# Mutations in a minibinder against a bacterial Xre/MbcA/ParS-like antitoxin

The target was a bacterial protein containing an antitoxin Xre/MbcA/ParS-like toxin-binding domain, and the sequence used may represent a single domain. Its binding site combined hydrophobic helical surfaces with loops offering charged side chains and exposed backbone. All structures and binding effects described here were computed rather than measured.

Target sequence: MTAINTASDPITQVHRQAVAAPLTEVAGLLQEVLSRRLTAFIAGVKDGKTVSRWANGEVTEIREHETEQRLRTAYEIAQLLLLHDSPQTVKAWFIGLNPQLDDRSPAEVIREGQLREALAAARAFVVGG

Starting minibinder, 65 residues: MKELLEKFVKKIIKTSKNPELGKKVIDALYERFKEYLRKVEEGDDEASPLAELLYAALEDDEDED

The two are predicted to dock like this:
Amino acid sequence: MTAINTASDPITQVHRQAVAAPLTEVAGLLQEVLSRRLTAFIAGVKDGKTVSRWANGEVTEIREHETEQRLRTAYEIAQLLLLHDSPQTVKAWFIGLNPQLDDRSPAEVIREGQLREALAAARAFVVGG
Amino acid sequence: MKELLEKFVKKIIKTSKNPELGKKVIDALYERFKEYLRKVEEGDDEASPLAELLYAALEDDEDED
Repeated sequence: MTAINTASDPITQVHRQAVAAPLTEVAGLLQEVLSRRLTAFIAGVKDGKTVSRWANGEVTEIREHETEQRLRTAYEIAQLLLLHDSPQTVKAWFIGLNPQLDDRSPAEVIREGQLREALAAARAFVVGG
Repeated sequence: MKELLEKFVKKIIKTSKNPELGKKVIDALYERFKEYLRKVEEGDDEASPLAELLYAALEDDEDED
């Protein structure tokens, strides 16, 4: 009865990728899908130059645990949604009003540290149809 | 800002692979923008953070600064 994800299913694989991916891949994908500015907003950093430094390998570690967790959650969500639609649709999901998140945008929810809630909303979005 | 939003919506329509998902995100974007306009009209302090979010998302084609 209880559903147990295996390492081979897409949701589990996306999660494992988000945990293991190098920072250059995480930041690279996010700046391409969301833009540098939106990525910086989600991560809670000052500007997009920080994101560029992560993406090009000039900075290999993020000192703030919360910042890294925000980025990796956004990366996991983006990869999940990209299985279903275009980068433009994925970006729009991050900024639109979301009733499941108390009428906040997923970008805001991630920035605020409500990472599990954002992931649940993303999974619900791709299932609801 | 409205022109930037409409440009982005056109891109979503042009590229969307799943029309149902595309429609949902477009509706949600317009609801967010309507909320922003209402807060500006009312002088609500929350208009500024909404503007930050919307510009961060919509200016990927150019800087508006």

In the starting design, binder helix 1 lay against target Q88 and A92, and the following loop hydrogen-bonded to target D85. Helix 2 ran from target F125 across A92 to L97, while helix 3 reached target R37 and F41. This design was the first lead, and each variant was made from the current lead, the best design up to that point.

## Variant 1: L29A, A56D, L58K, D60A

Together, L29A, A56D, L58K and D60A were expected to weaken binding greatly. Shortening L29 in helix 2 removed its packing against target A92 and I95, while K58 and A60 lost marginal contacts. D56 in helix 3 formed a salt bridge with target K91 but gave up a backbone hydrogen bond to target S35. The new charge pair probably could not offset the lost hydrophobic packing.

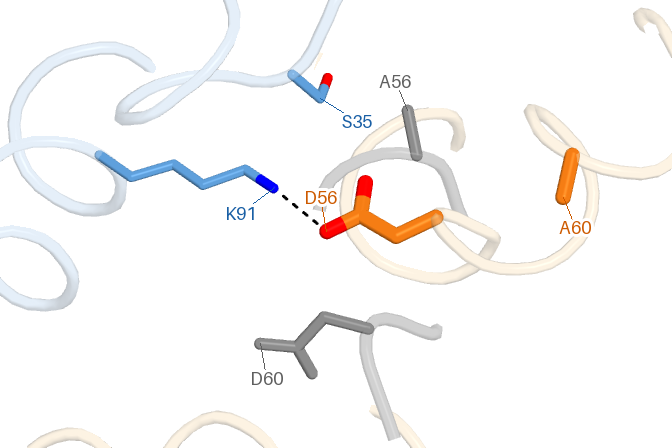
A56D and D60A near target S35 and K91, with the old binder laid onto the new pose, old side chains gray, new ones orange and target residues blue. The close-ups each come from a single predicted structure, whose polar contacts are dashed; the text counts only contacts that most of the models share.

## Variant 2: F8Q, A57M

Following F8Q and A57M, the target was predicted to be bound less well than by the current lead. F8 in helix 1 had covered target Q88, K91 and A92, whereas the polar glutamine found no stable partner. M57 still met target I95 but lacked the backbone hydrogen bond to target K91. Either loss could have contributed.

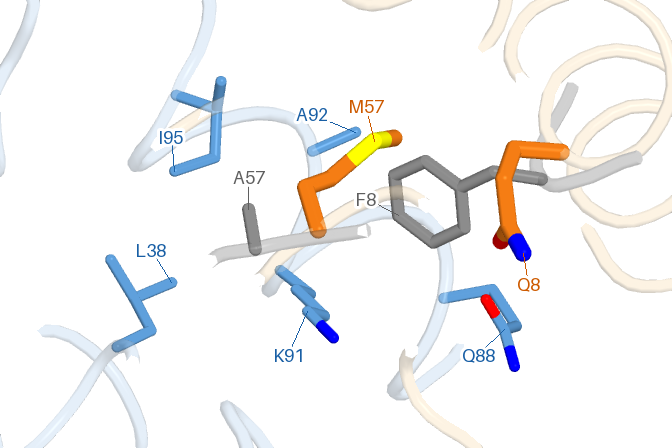
A57M and F8Q with target L38, Q88, K91, A92 and I95.

## Variant 3: S16V, A28R

Introducing S16V and A28R sharply decreased predicted affinity, and the binder could not be placed reliably. Valine lacks the hydroxyl with which loop residue S16 had bonded to target D85. A28 had sat against target G96, its backbone bonded to that of target L97, so arginine may have been too large for this close approach.

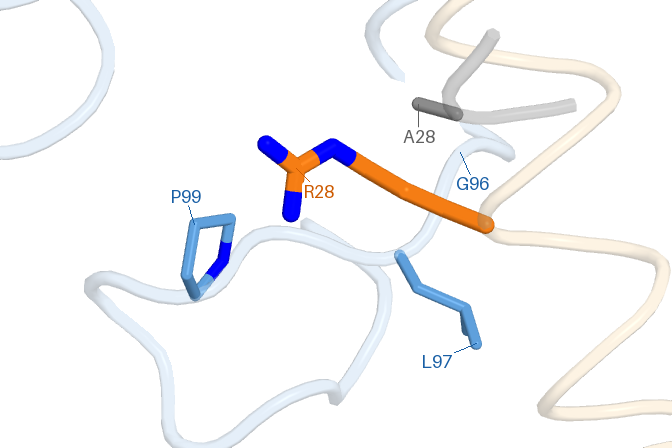
A28R with target G96, L97 and P99.

## Variant 4: K11R, K17E, L29Y, E52Q

The prediction for K11R, K17E, L29Y and E52Q was much weaker binding. No dependable arrangement of the complex emerged, leaving only the earlier contacts as a guide. Tyrosine may have crowded the space L29 occupied against target A92 and I95, and E17 may have been repelled by target D85. Binder K11 and E52 had made little or no contact.

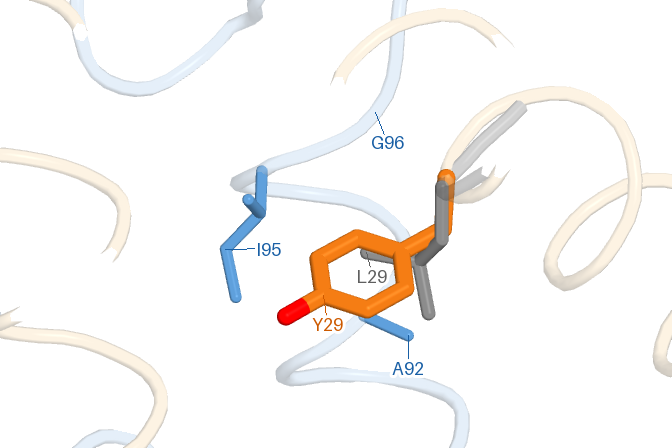
L29Y with target A92, I95 and G96.

## Variant 5: E20K, L21M, K24R, R32K

After E20K, L21M, K24R and R32K, all in helix 2, the target was predicted to be bound better than by the current lead. The flexible M21 kept leucine's contact with target F125 and also reached H84 and G129. R24 added hydrogen bonds to the target backbone at F125 and G128, while K20 remained peripheral. K32 preserved the salt bridge to target E108 and gained packing on G96, but lost arginine's contacts with target D103, R104 and S105.

Fuller engagement of the target's C-terminal end plausibly helped, although no mutation was tested alone. This variant became the current lead, and all four mutations were carried forward.

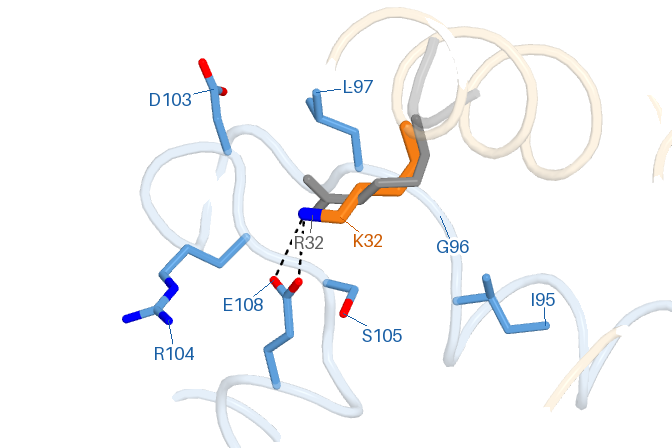
R32K with target G96, L97, D103, R104, S105 and E108.

## Variant 6: F8Y, E31Y, K32T, L53Y

Introducing F8Y, E31Y, K32T and L53Y decreased computed affinity. Each tyrosine added hydrogen bonding: Y8 to target Q88, Y31 to target D103, and Y53 to target F94, I95 and S105. However, the short, neutral T32 exchanged the salt bridge with target E108 for a bond to the L97 backbone, and binder N18 lost its backbone bond to target D85. These losses may have outweighed the additions.

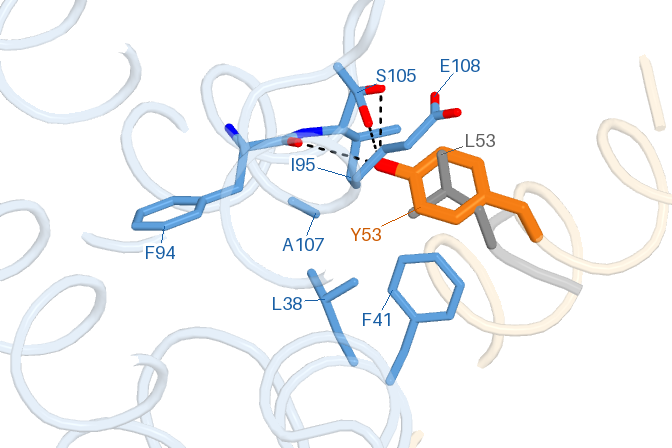
L53Y with target F41, F94, I95, S105 and A107.

## Variant 7: A28M, E35Y, A56Y, D60W

A28M, E35Y, A56Y and D60W were expected to weaken binding. The larger side chains extended the packing, with M28 reaching target N98 and F125, Y35 resting on target L97, and Y56 reaching target F41. Yet W60 lost the aspartate's salt bridge to target K91, and the bond from binder N18 to target D85 disappeared. The extra bulk may have shifted how the binder sat.

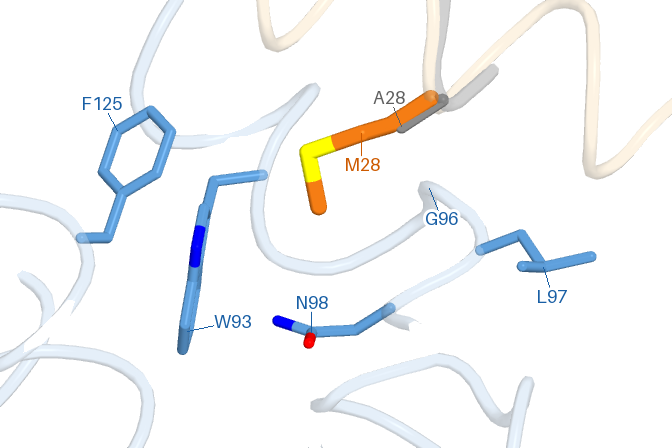
A28M with target G96, L97, N98 and F125.

## Variant 8: A56Q, D65W

Following A56Q and D65W, the modelled hold on the target was weaker than that of the current lead. Q56 lay against target R37, as alanine had. At the binder's C terminus, W65 lost a salt bridge to target R36 and found no replacement, and the bridge from binder E52 to target R111 also disappeared. Reduced charge pairing was a plausible cause.

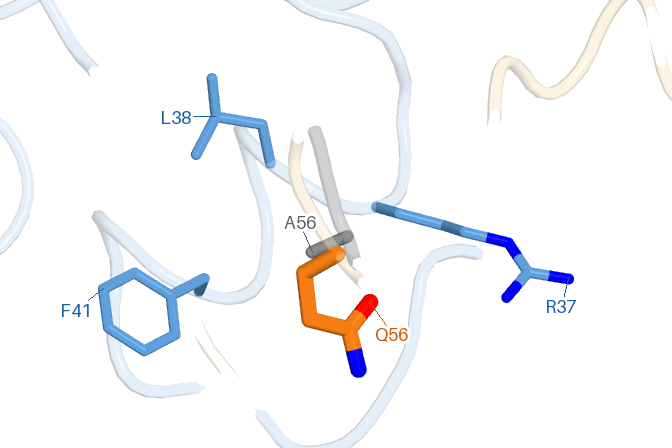
A56Q with target R37, L38 and F41.

## Variant 9: A28E, K32A

Introducing A28E and K32A into helix 2 lowered predicted affinity. E28 kept the backbone bond to target L97 and extended to P99. A32 still touched target L97 but could not pair with E108. Removing a positive charge and adding a negative one probably suited this partly acidic region of the target poorly.

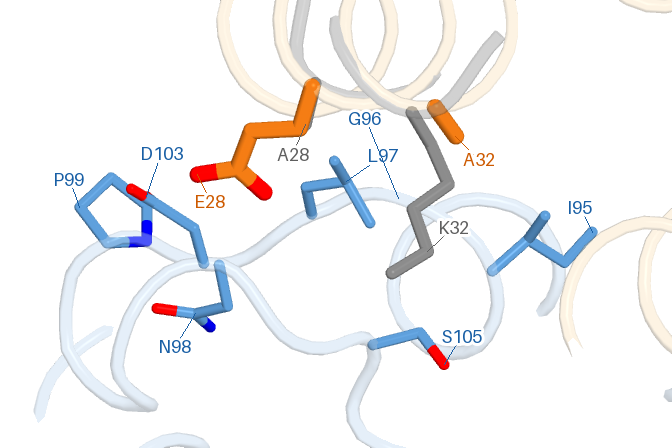
K32A and A28E with target G96, L97, P99 and D103.

## Variant 10: L29I, L50A

The computed effect of L29I and L50A was weaker binding. I29 retained contact with target A92 but not I95, suggesting that a side chain branched nearer the backbone fitted less well than leucine. A50 lost only a glancing contact with target E108, although the smaller residue might also have loosened the binder's own packing.

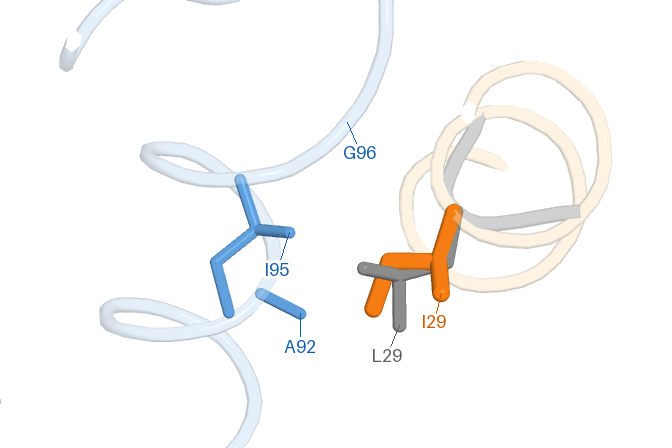
L29I with target A92, I95 and G96.

## Variant 11: I12H, M21W

With I12H and M21W, the target was predicted to be bound far less well than by the current lead. H12 in helix 1 traded packing on target A92 for a hydrogen bond to T89. The large W21 ring spread onto target L81, D85 and V126. Meanwhile, binder S16 and R24 lost their hydrogen bonds to target D85 and F125, respectively, suggesting that the new contacts displaced useful ones.

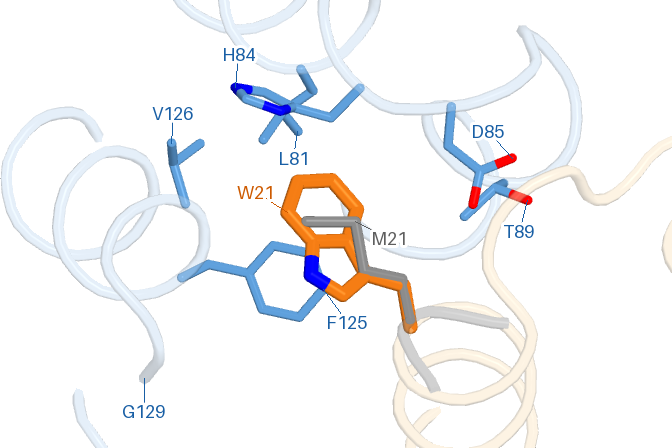
M21W with target L81, H84, D85, F125 and V126.

## Variant 12: F8Y, L53M, E59G, D60N

Introducing F8Y, L53M, E59G and D60N left predicted affinity about the same. Y8 hydrogen-bonded to the backbone of target Q88, and M53 in helix 3 added packing on target I95, S105 and A107. In the binder's tail, G59 and N60 gave up salt bridges to target R37 and K91. Gains and losses may have cancelled, and the current lead was retained.

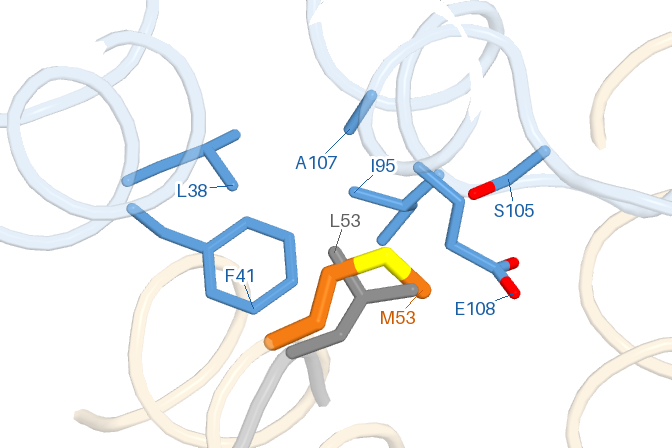
L53M with target F41, I95, S105, A107 and E108.

## Variant 13: A56F, D60N

A56F and D60N were expected to weaken binding. F56 reached target F41 as well as R37, but binder E52 lost its contacts with target F41 and R111. The neutral N60 stayed against target S35 without the salt bridge to K91. Because D60N had been tolerated in variant 12, bulk at position 56 was a reasonable suspect, though the differing accompanying mutations left this unresolved.

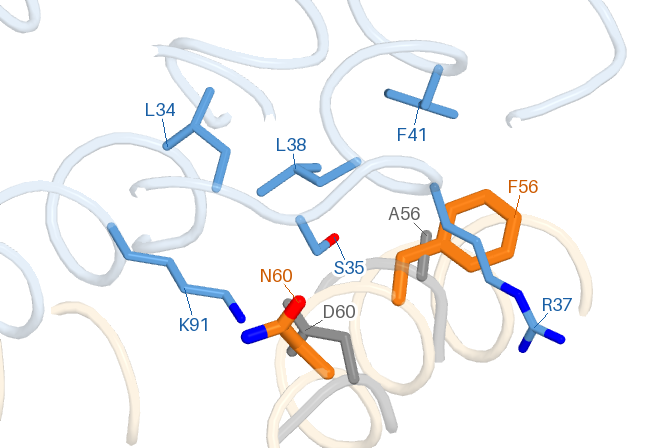
A56F and D60N with target S35, R37, F41 and K91.

## Variant 14: P49F, L54S

Following P49F and L54S in helix 3, the target was predicted to be bound more tightly than by the current lead. P49 had made no lasting contact, whereas F49 packed against target F41. S54, like the leucine before it, only grazed target I95. Binder L50 settled onto target F41 and E108, and L53 reached target R37, although E52 lost its contacts with target F41 and R111.

An aromatic partner for target F41 probably helped, and replacing proline may have adjusted the helix, but the two mutations were not separated. Both were carried forward in the new lead.

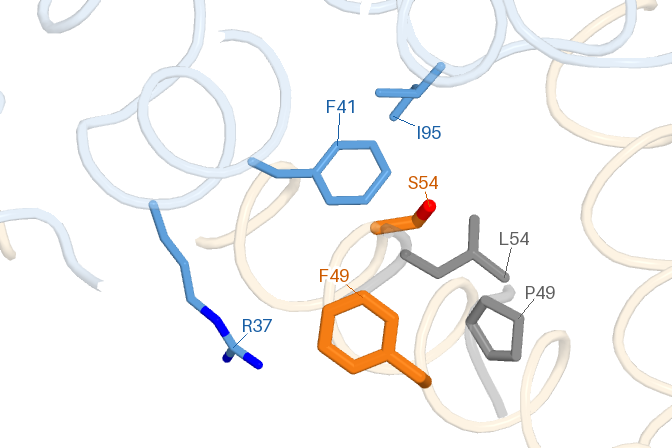
P49F and L54S with target R37, F41 and I95.

## Variant 15: I12N, V25Y, L50Y, E52W

Introducing I12N, V25Y, L50Y and E52W greatly decreased computed affinity and left the binder's position uncertain. V25 in helix 2 had nestled among target T89, A92, W93 and F125, where tyrosine probably could not fit. The polar N12 and the larger rings at positions 50 and 52 may also have disturbed packing near target Q88 and F41.

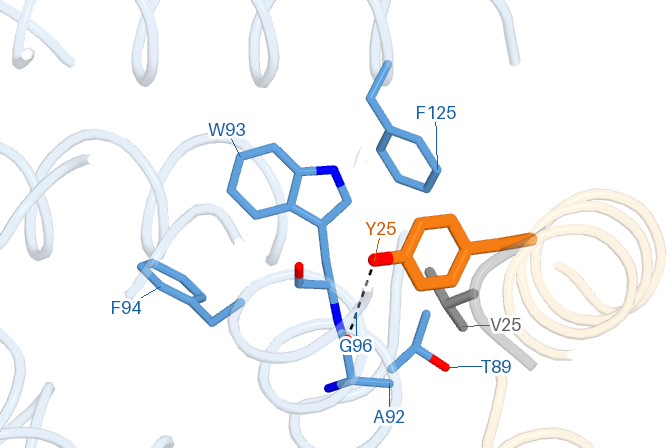
V25Y with target T89, A92, W93 and F125.

## Variant 16: M21R, A28S, K32R, S54L

The prediction for M21R, A28S, K32R and S54L was a large loss of binding strength. R21 formed a salt bridge with target D85, while binder S16, K17 and N18 all lost their hydrogen bonds to that residue. Arginine may therefore have competed with the binder's own loop. S28 and R32 kept their main polar interactions, and L54 made no persistent contact.

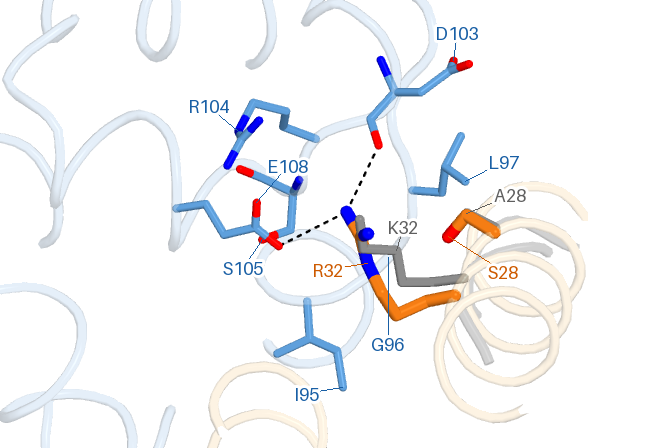
K32R and A28S with target G96, L97, D103, R104 and E108.

## Variant 17: L58I, D61A

After L58I and D61A, the target was expected to be bound much more weakly than by the current lead. I58 in helix 3 lost leucine's packing on target I95, and A61 in the tail lost the salt bridge to target K91. Binder F8 and T15 also lost interactions with target Q88, suggesting that the disturbance extended to helix 1.

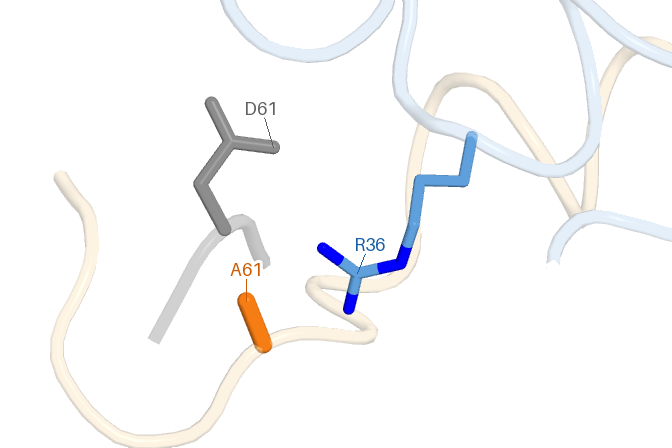
D61A with target R36, the old binder laid onto the new pose.

## Variant 18: L4K, E52D

Introducing L4K and E52D left modelled affinity essentially unchanged. Position 4 in helix 1 did not engage the target as either residue, and shortening E52 removed only a faint contact with target R37. Both positions appeared peripheral, and neither mutation was carried forward.

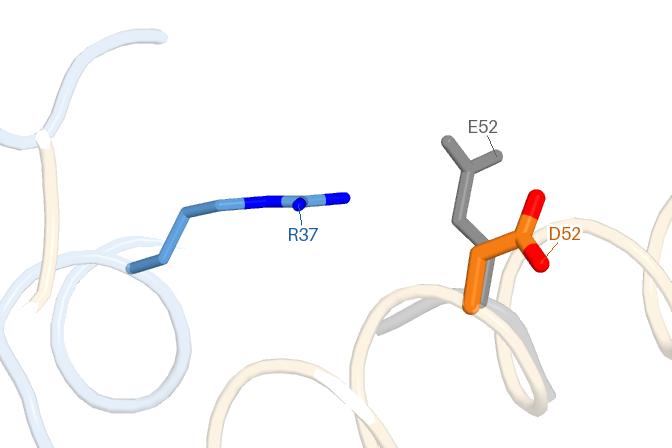
E52D with target R37.

## Final design and target preferences

Variant 14 was the best design overall, with far stronger predicted binding than the start. It carried E20K, L21M, K24R, R32K, P49F and L54S.

Final sequence: MKELLEKFVKKIIKTSKNPKMGKRVIDALYEKFKEYLRKVEEGDDEASFLAELSYAALEDDEDED

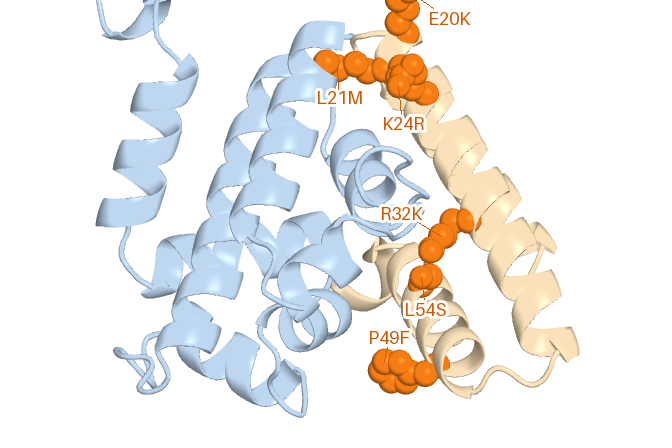
The final complex, with the target pale blue, the binder pale orange and side chains that differ from the start as orange spheres.

The predictions favored a closely fitted hydrophobic center, although grouped mutations made individual preferences tentative. On the binder, this meant an aromatic residue at position 8, a compact V25 against target W93, a small A28 beside target G96, and leucines at 29 and 58 against target I95. On either side, flexible M21 and R24 covered target F125, while F49, L50 and L53 gathered around target F41.

The favored polar anchors were hydrogen bonds from binder S16, K17 and N18 to target D85, a positive residue at 32 (lysine in the best design) facing target E108, and an acidic tail residue near target K91. The predictions argued against enlarging binder positions 25, 28 or 56, replacing L29, or placing tryptophan or arginine at 21. Added contacts generally did not improve predicted binding when the loop's hold on target D85 was disturbed.